# Interface edits in a minibinder against a YchJ family protein from Halioxenophilus

## The target surface and the starting design

The surface covered by the binder combines three elements of the target: a helix with a mostly nonpolar face, a short acidic loop just before it, and a group of strands that presents both acidic and nonpolar residues. The target is a YchJ family protein from Halioxenophilus, and the sequence used may be a single domain of it. The binder is a helical minibinder of 91 residues. Every structure and every outcome below is computed; no binding has been measured.

Target sequence: MPNPSPSQACPCGTDKTYAQCCQLYHASSTDATPDSAEQLMRSRFCAFAKAQWHYLYRTGPTDEPAETTQHALADWSSDKTWLSLRILNRQAGGPEDKEGMVEFVAFYRDHKGLQQHHERSDFTRNQKGQWQFVDGVDLPAIPLGRNEPCPCGSAKKYKRCCSV

Starting design: DDDDDREERRRIREEIRRKKREARELRREYEENGGNAADREALLEALRELSRLLKDSGYSPPVLFLYVYPILYGAFGDDYSIEELRALIER

Backbone model:
Amino acid sequence: MPNPSPSQACPCGTDKTYAQCCQLYHASSTDATPDSAEQLMRSRFCAFAKAQWHYLYRTGPTDEPAETTQHALADWSSDKTWLSLRILNRQAGGPEDKEGMVEFVAFYRDHKGLQQHHERSDFTRNQKGQWQFVDGVDLPAIPLGRNEPCPCGSAKKYKRCCSV
Amino acid sequence: DDDDDREERRRIREEIRRKKREARELRREYEENGGNAADREALLEALRELSRLLKDSGYSPPVLFLYVYPILYGAFGDDYSIEELRALIER
């Protein structure tokens, strides 16, 4: 069987395929996580897009049982088709930092069409030094330019894709 | 300024932690006592308070689901559908 097309780009918005990028963290049975808050955020968005609830559990708050937490995440995601991620801002979250912030828009489609989840998320290191999601605050939708690439990932301009 | 915003966020997080601990304690009591009506209502009220705090503090919907729903589902998931559980909290 031929390999699926190169258009299997990782949902997180890097230039790599899923297999070369976030799948390395999702498929692992270890505690491995990305080396920065931004890369953790990208891998978590990708986990929502790929229904990797176990990864979302082990990289976020774990003070509730895994099953109930994973069910909650799946339920919140259940009416959404995750499309793309746009990083808007970063503060700290690198190799020398113990805390980090990432502001992003996660684009999805639901029954109303193209939607935005705009959030400013906080991250910290656990006792093993691994980046973990802490929480985030909701922010208003951002304006979309007509000539920018469409958030759906089609590579078309927004004006010739989801804006119509 | 930035220092005031950071201190306010810390206070909000501490209050959230406190309300989560209270809800967990009420869940344990509800379960230990066999799920009686008084314990059920006490737990639901605590979860409603937590939900209001999260919403009033600007937390995003996935955070509300992450903080409230595991406790709610853990206590009541065998007895109620997801839609019924949401209705119990959205008052």

On the target, the acidic loop holds P61, D63 and E64. The helix that follows contributes T68, T69, H71, A72, L73, D75 and W76, and R44 and F48 lie on another helix nearby. The strands supply H117, E119, D122 and the run from F133 to D138.

The binder meets this surface with three helices and a loop. In helix 1, R13 forms salt bridges with the target's D122 and D135, while K20, R24 and R27 face D63 and E64. The loop residues G58, Y59 and S60 run along the strands. Helix 3, from P61 to Y73, covers the nonpolar ground between strands and helix. In helix 4, I82 and R86 meet D75.

Each trial is compared with the baseline, the best design so far, which at first is the starting design. Both chains have a P61, so the text says which is meant.

## Helix 3 over the strand and the target helix

Trial 1 makes the edit Y67->Q. In the baseline, the side chain of binder Y67 hydrogen-bonds to the backbone of the target's V134. The edit is predicted to be neutral, and the baseline stays as it is. Q67 has no steady contact with the target, and the neighboring L66 no longer packs against F133. The contacts do not explain why these losses carry no predicted cost.

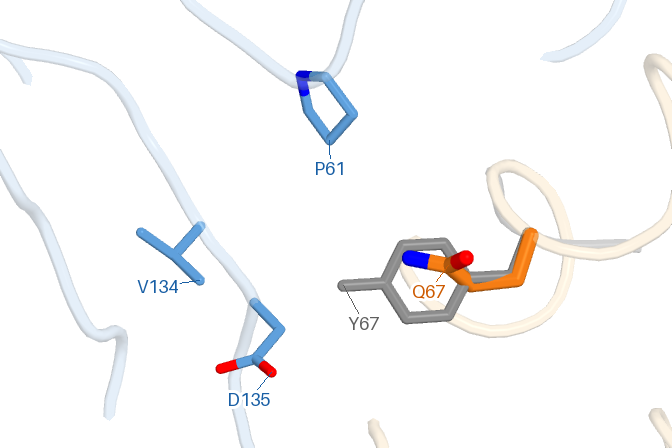
Close-up of Y67->Q near the target's P61, V134 and D135, with the old side chain in gray, the new one in orange and the target's residues in blue. Throughout, dashed lines are the polar contacts of just the one model drawn; the text counts only contacts that most of the models share.

Trial 2 moves to the far end of the helix with Y73->L. Binder Y73 lies against T68 and H71 of the target helix. The prediction puts the variant level with the baseline, which is kept. L73 touches the same two residues, and the binder's P61 gains a contact with W76. A nonpolar side chain seems able to stand in for the aromatic ring here.

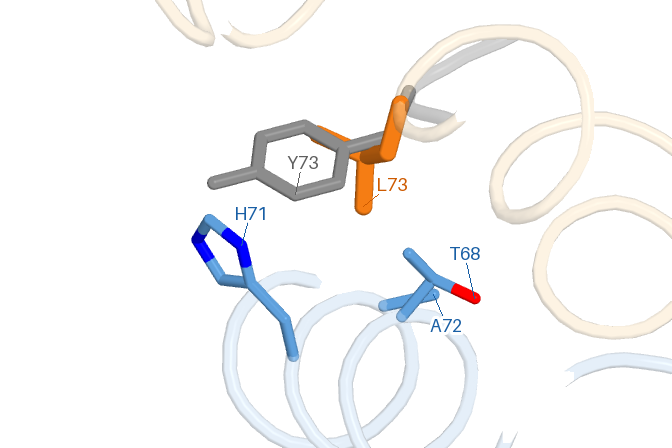
Close-up of Y73->L beside the target's T68, H71 and A72.

Trial 3 tests the same position with Y73->I, so the old contacts are again those with T68 and H71. This variant comes out ahead in the prediction and becomes the new baseline, with I73 carried forward. I73 keeps both contacts and adds the target's A72. That extra nonpolar contact, which leucine does not make, is a likely reason for the predicted gain.

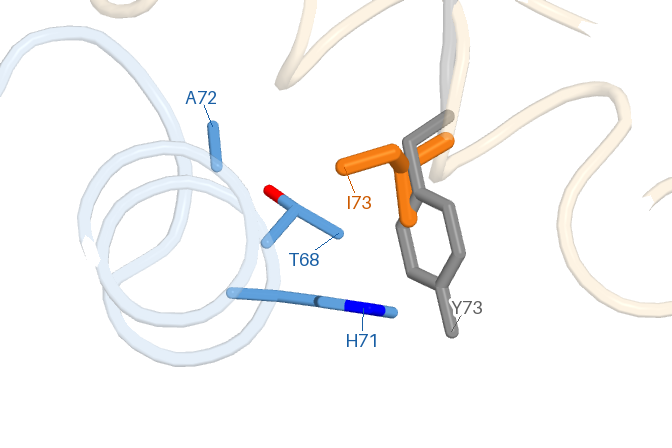
Close-up of Y73->I beside the target's T68, H71 and A72.

## Helix 1 at the acidic loop, and the binder loop at the strands

Trial 4 applies R24->L. Binder R24 packs against the target's D63 and forms salt bridges with both D63 and E64. The edit is predicted to destabilize the complex by a large margin, and the baseline is unchanged. L24 only grazes E64. A nonpolar side chain can answer neither acid, which probably accounts for much of the predicted loss.

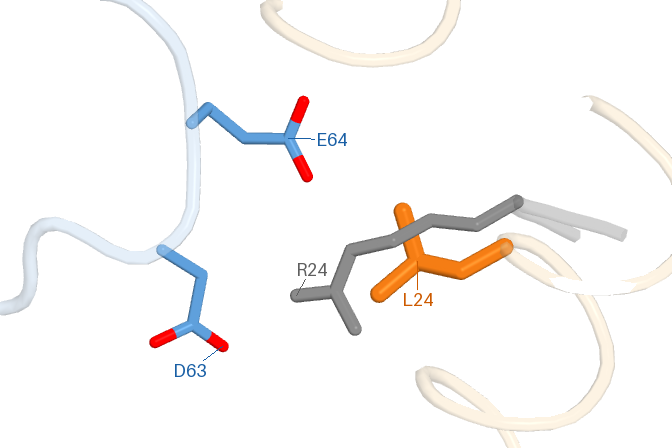
Close-up of R24->L facing the target's D63 and E64.

Trial 5 turns to the loop with Y59->N. Binder Y59 packs on the target's D135 and hydrogen-bonds to it. The variant comes out behind in the prediction, plainly but not drastically, and is not kept. N59 makes only slight contact with D135, G136 and D138, although the binder's P61 now packs on D138. The smaller side chain, without an aromatic ring, likely covers too little of the strand.

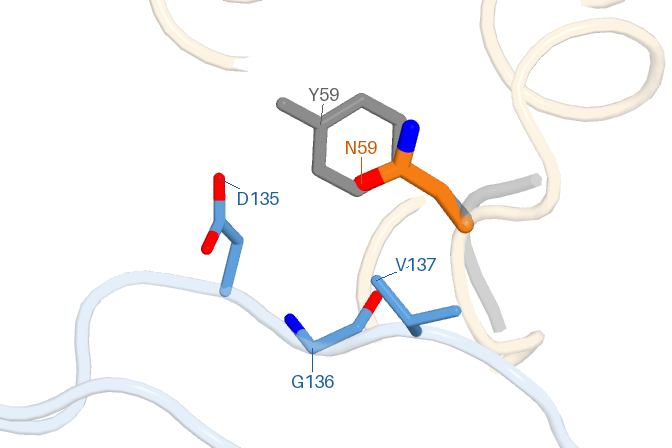
Close-up of Y59->N at the target's D135, G136 and V137.

Trial 6 returns to helix 1 with R24->N, replacing the same arginine that packs on D63 and pairs with D63 and E64. This time there is no real predicted change, and R24 stays in the baseline. N24 hydrogen-bonds to E64, and K20 of the binder adds a salt bridge with E64. A polar side chain can still answer an acid without carrying a charge, which may be why asparagine is tolerated where leucine is not.

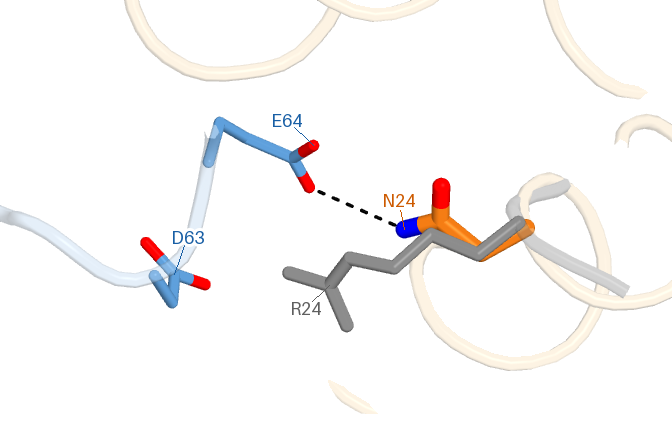
Close-up of R24->N facing the target's D63 and E64.

## Helix 3, helix 1 and the loop around the strands

Trial 7 makes the edit V63->W. Binder V63, near the start of helix 3, packs on the target's D135 and G136. The result is a large predicted loss, and V63 remains. W63 itself gains contacts: it packs on E119, F133, D135 and G136, and its side chain hydrogen-bonds to the backbone of G136. Meanwhile S60 of the binder loses its contacts with E119 and its backbone-to-backbone hydrogen bond with G136, gaining only a hydrogen bond to D138. K20 also packs on E64. The bulk of tryptophan probably disturbs the neighboring loop by more than its own contacts repay.

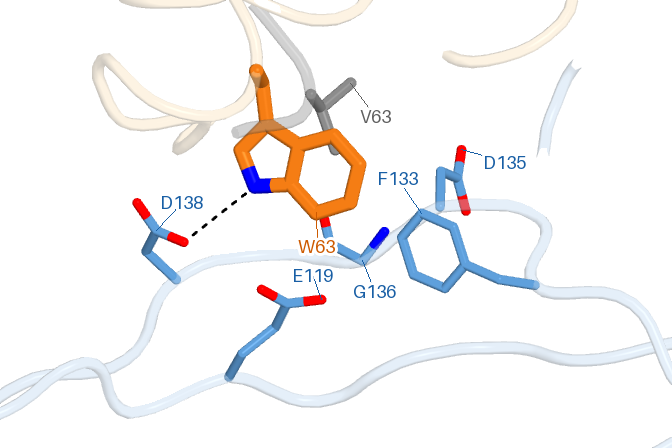
Close-up of V63->W among the target's E119, F133, D135, G136 and D138.

Trial 8 reverses a charge in helix 1 with R13->E. Binder R13 forms salt bridges with the target's D122 and D135. The edit is predicted to be strongly destabilizing, so R13 stays. The model no longer settles on a reliable placement for the binder, and no new contacts can be read. An acid facing two acids should repel them, which fits the predicted loss.

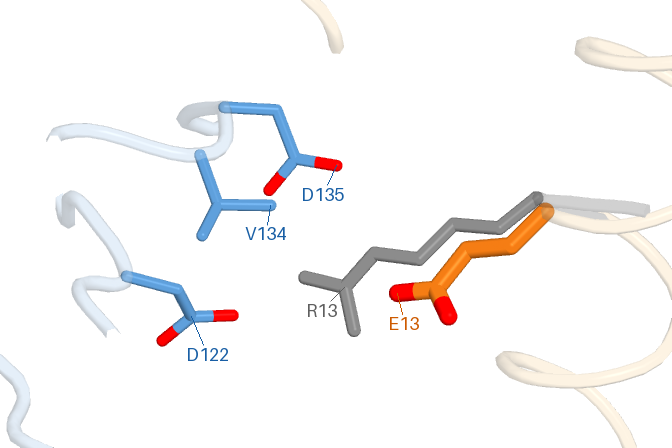
Close-up of R13->E near the target's D122, V134 and D135, with the variant laid onto the earlier design's pose.

Trial 9 applies P70->H in helix 3. Binder P70 packs on the target's E64, T68, T69 and A72. The variant falls far behind in the prediction, and the baseline holds. Here too the binder's placement becomes unreliable, so there are no contacts to explain the result. One tentative reading is that the larger, polar histidine suits this closely packed spot poorly.

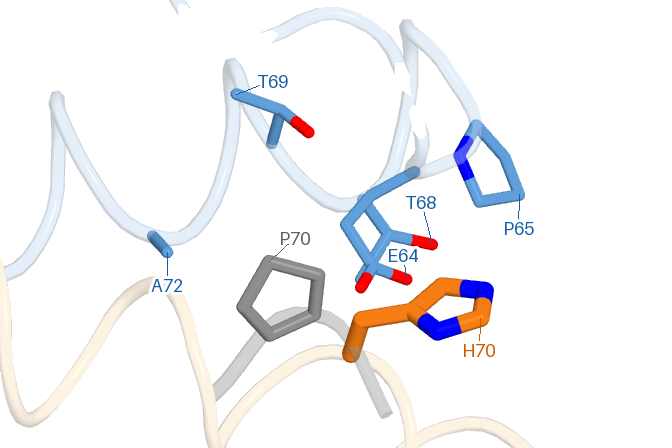
Close-up of P70->H near the target's E64, P65, T68, T69 and A72.

Trial 10 brings S60->K to the binder loop. S60 hydrogen-bonds to the target's E119, packs on E119 and D138, and shares a backbone-to-backbone hydrogen bond with G136. The prediction is again a large loss, and S60 is retained. K60 packs only on D138. Elsewhere, binder L66 loses the target's P61 and F133, and binder Y67 also loses P61. The gains are a K20 salt bridge with E64, an R24 hydrogen bond to the backbone of D63, and Y59 packing on G136. Lysine's charge should suit this acidic surface, so its length is the likelier problem.

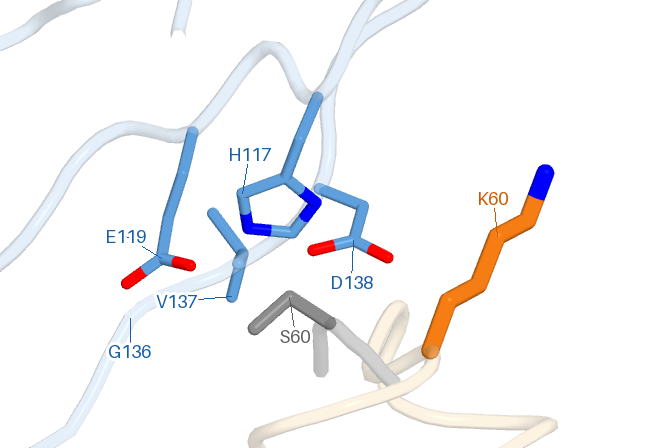
Close-up of S60->K at the target's H117, E119, G136, V137 and D138.

## Helix 3 between the target's helices and strands

Trial 11 makes the edit L66->Q. Binder L66 packs on the target's P61, L73 and F133. The variant is predicted to perform about as well as the baseline, which does not change. Q66 keeps only the contact with L73. As with the first trial, the lost contacts have no visible predicted cost, and the structure does not show why.

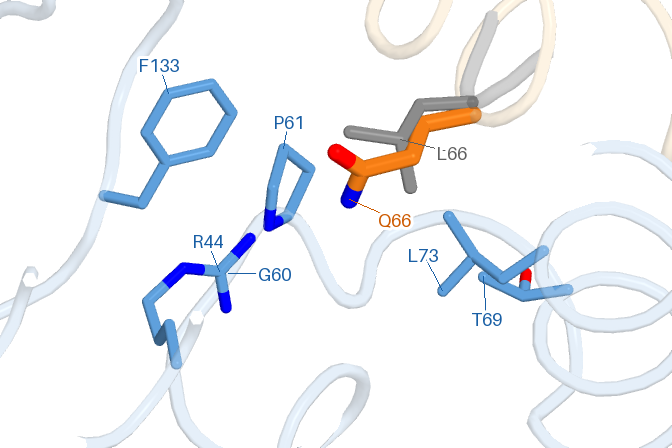
Close-up of L66->Q near the target's R44, G60, P61, T69, L73 and F133.

Trial 12 edits the start of the same helix with P62->Q. Binder P62 packs on the target's W76 and H117. The edit is predicted to stabilize the complex, and Q62 joins I73 in the new baseline. Q62 hydrogen-bonds to R44 and E119 and packs on F48, W76 and F133. Its longer, polar side chain probably helps by meeting charged and aromatic residues at once.

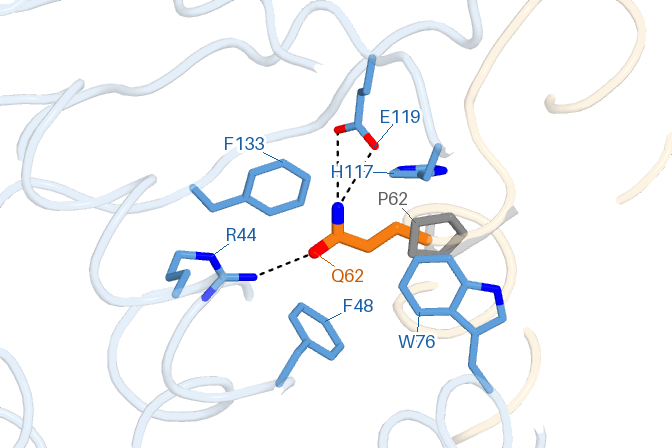
Close-up of P62->Q among the target's R44, F48, W76, H117, E119 and F133.

## Helix 1 and helix 3 around the acidic loop and W76

Trial 13 swaps one basic residue for another with K20->R. Binder K20 forms a salt bridge with the target's D63. The prediction shows no meaningful difference, and K20 stays. R20 keeps the salt bridge and also packs on D63, but R24 loses its own salt bridge with that residue. With the charge unchanged and one contact traded for another, a level result is reasonable.

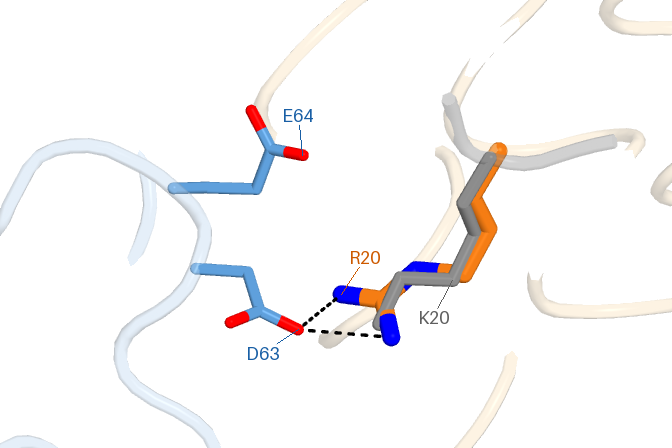
Close-up of K20->R facing the target's D63 and E64.

Trial 14 revisits helix 3 with P70->S. The proline still packs on the target's E64, T68, T69 and A72. The variant comes out behind, a plain predicted loss, and P70 is kept. S70 touches only E64. K20 gains packing on D63, but I73 loses T68 and R86 loses its salt bridge with D75. Serine is small and polar, and probably fills too little of this site.

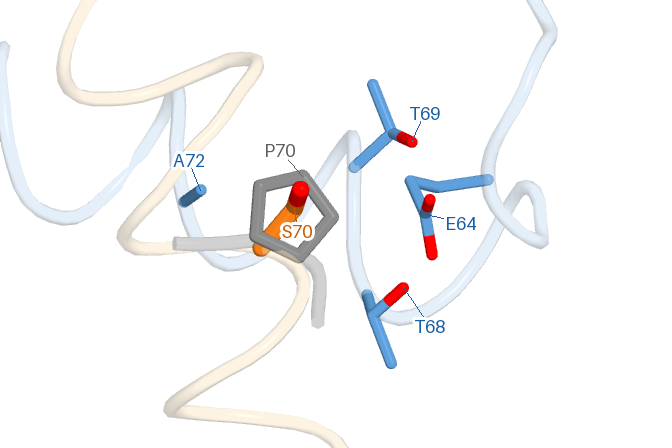
Close-up of P70->S near the target's E64, T68, T69 and A72.

Trial 15 trims helix 3 with F65->A. Binder F65 packs on the target's W76. The predicted effect is negligible, and the baseline keeps its phenylalanine. A65 still packs on W76, so the larger ring appears to add little here.

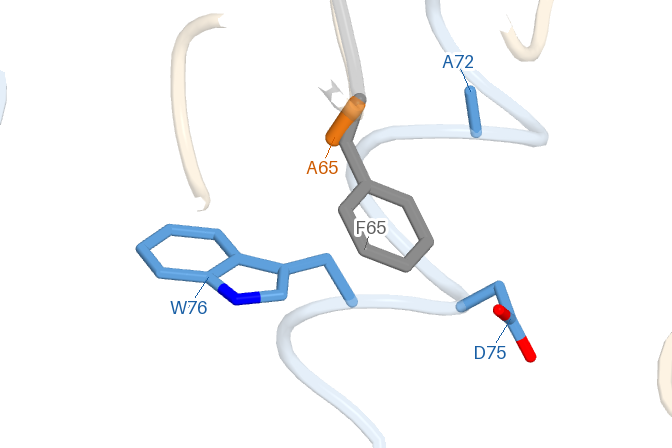
Close-up of F65->A near the target's A72, D75 and W76.

Trial 16 makes the edit R9->N in helix 1. Binder R9 has only a slight contact with the target's V137. The variant is predicted to match the baseline, and R9 remains. N9 has no steady contact with the target, so there was little interaction to lose.

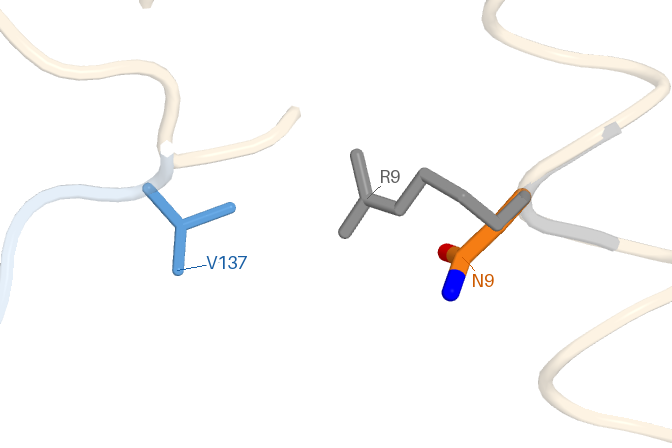
Close-up of R9->N near the target's V137.

## The resulting interface

The best design overall is the starting design with Y73->I and P62->Q. Together, the two edits give a large predicted gain over the start, and the predicted interface is confident.

Final design: DDDDDREERRRIREEIRRKKREARELRREYEENGGNAADREALLEALRELSRLLKDSGYSPQVLFLYVYPILIGAFGDDYSIEELRALIER

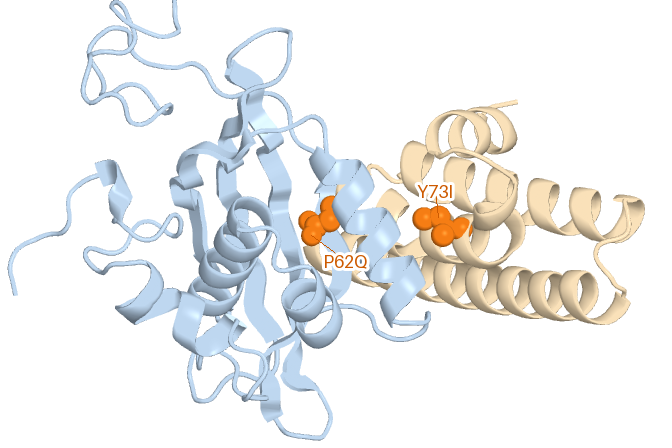
The whole final complex, with the target in pale blue, the binder in pale orange and the side chains that differ from the start as orange spheres.

## What this target wants from a binder

The predictions favor basic or polar side chains opposite the target's acids. Position 13, which faces D122 and D135, holds arginine and does not tolerate glutamate; no other residue is tried there. Position 20 accepts lysine or arginine beside D63. At position 24, arginine and asparagine come out level, while leucine is strongly disfavored. The salt bridges made by R27 and R86 are never tested directly.

Along the strands, the predictions favor keeping Y59 for its packing on D135, a small serine at position 60 and a compact valine at position 63. Lysine at 60 and tryptophan at 63 both come with lost loop contacts and large predicted losses, even though each edit gains some contacts.

Against the target helix, isoleucine is the best of the three residues tried at position 73, and proline at position 70 is preferred to serine or histidine. At position 62, glutamine does better than proline by reaching R44 and E119 while still packing on W76. Positions 9, 65, 66 and 67 each tolerate the one substitution tried, so they may offer some freedom, though these results do not show that every residue would be accepted.

The main things to avoid are an acid facing D122 and D135, a nonpolar side chain at position 24 and long or bulky residues at the loop and the start of helix 3 where they may disturb its fit. A higher number of contacts is not a reliable guide by itself: the tryptophan at position 63 gains several and still falls far behind in the prediction.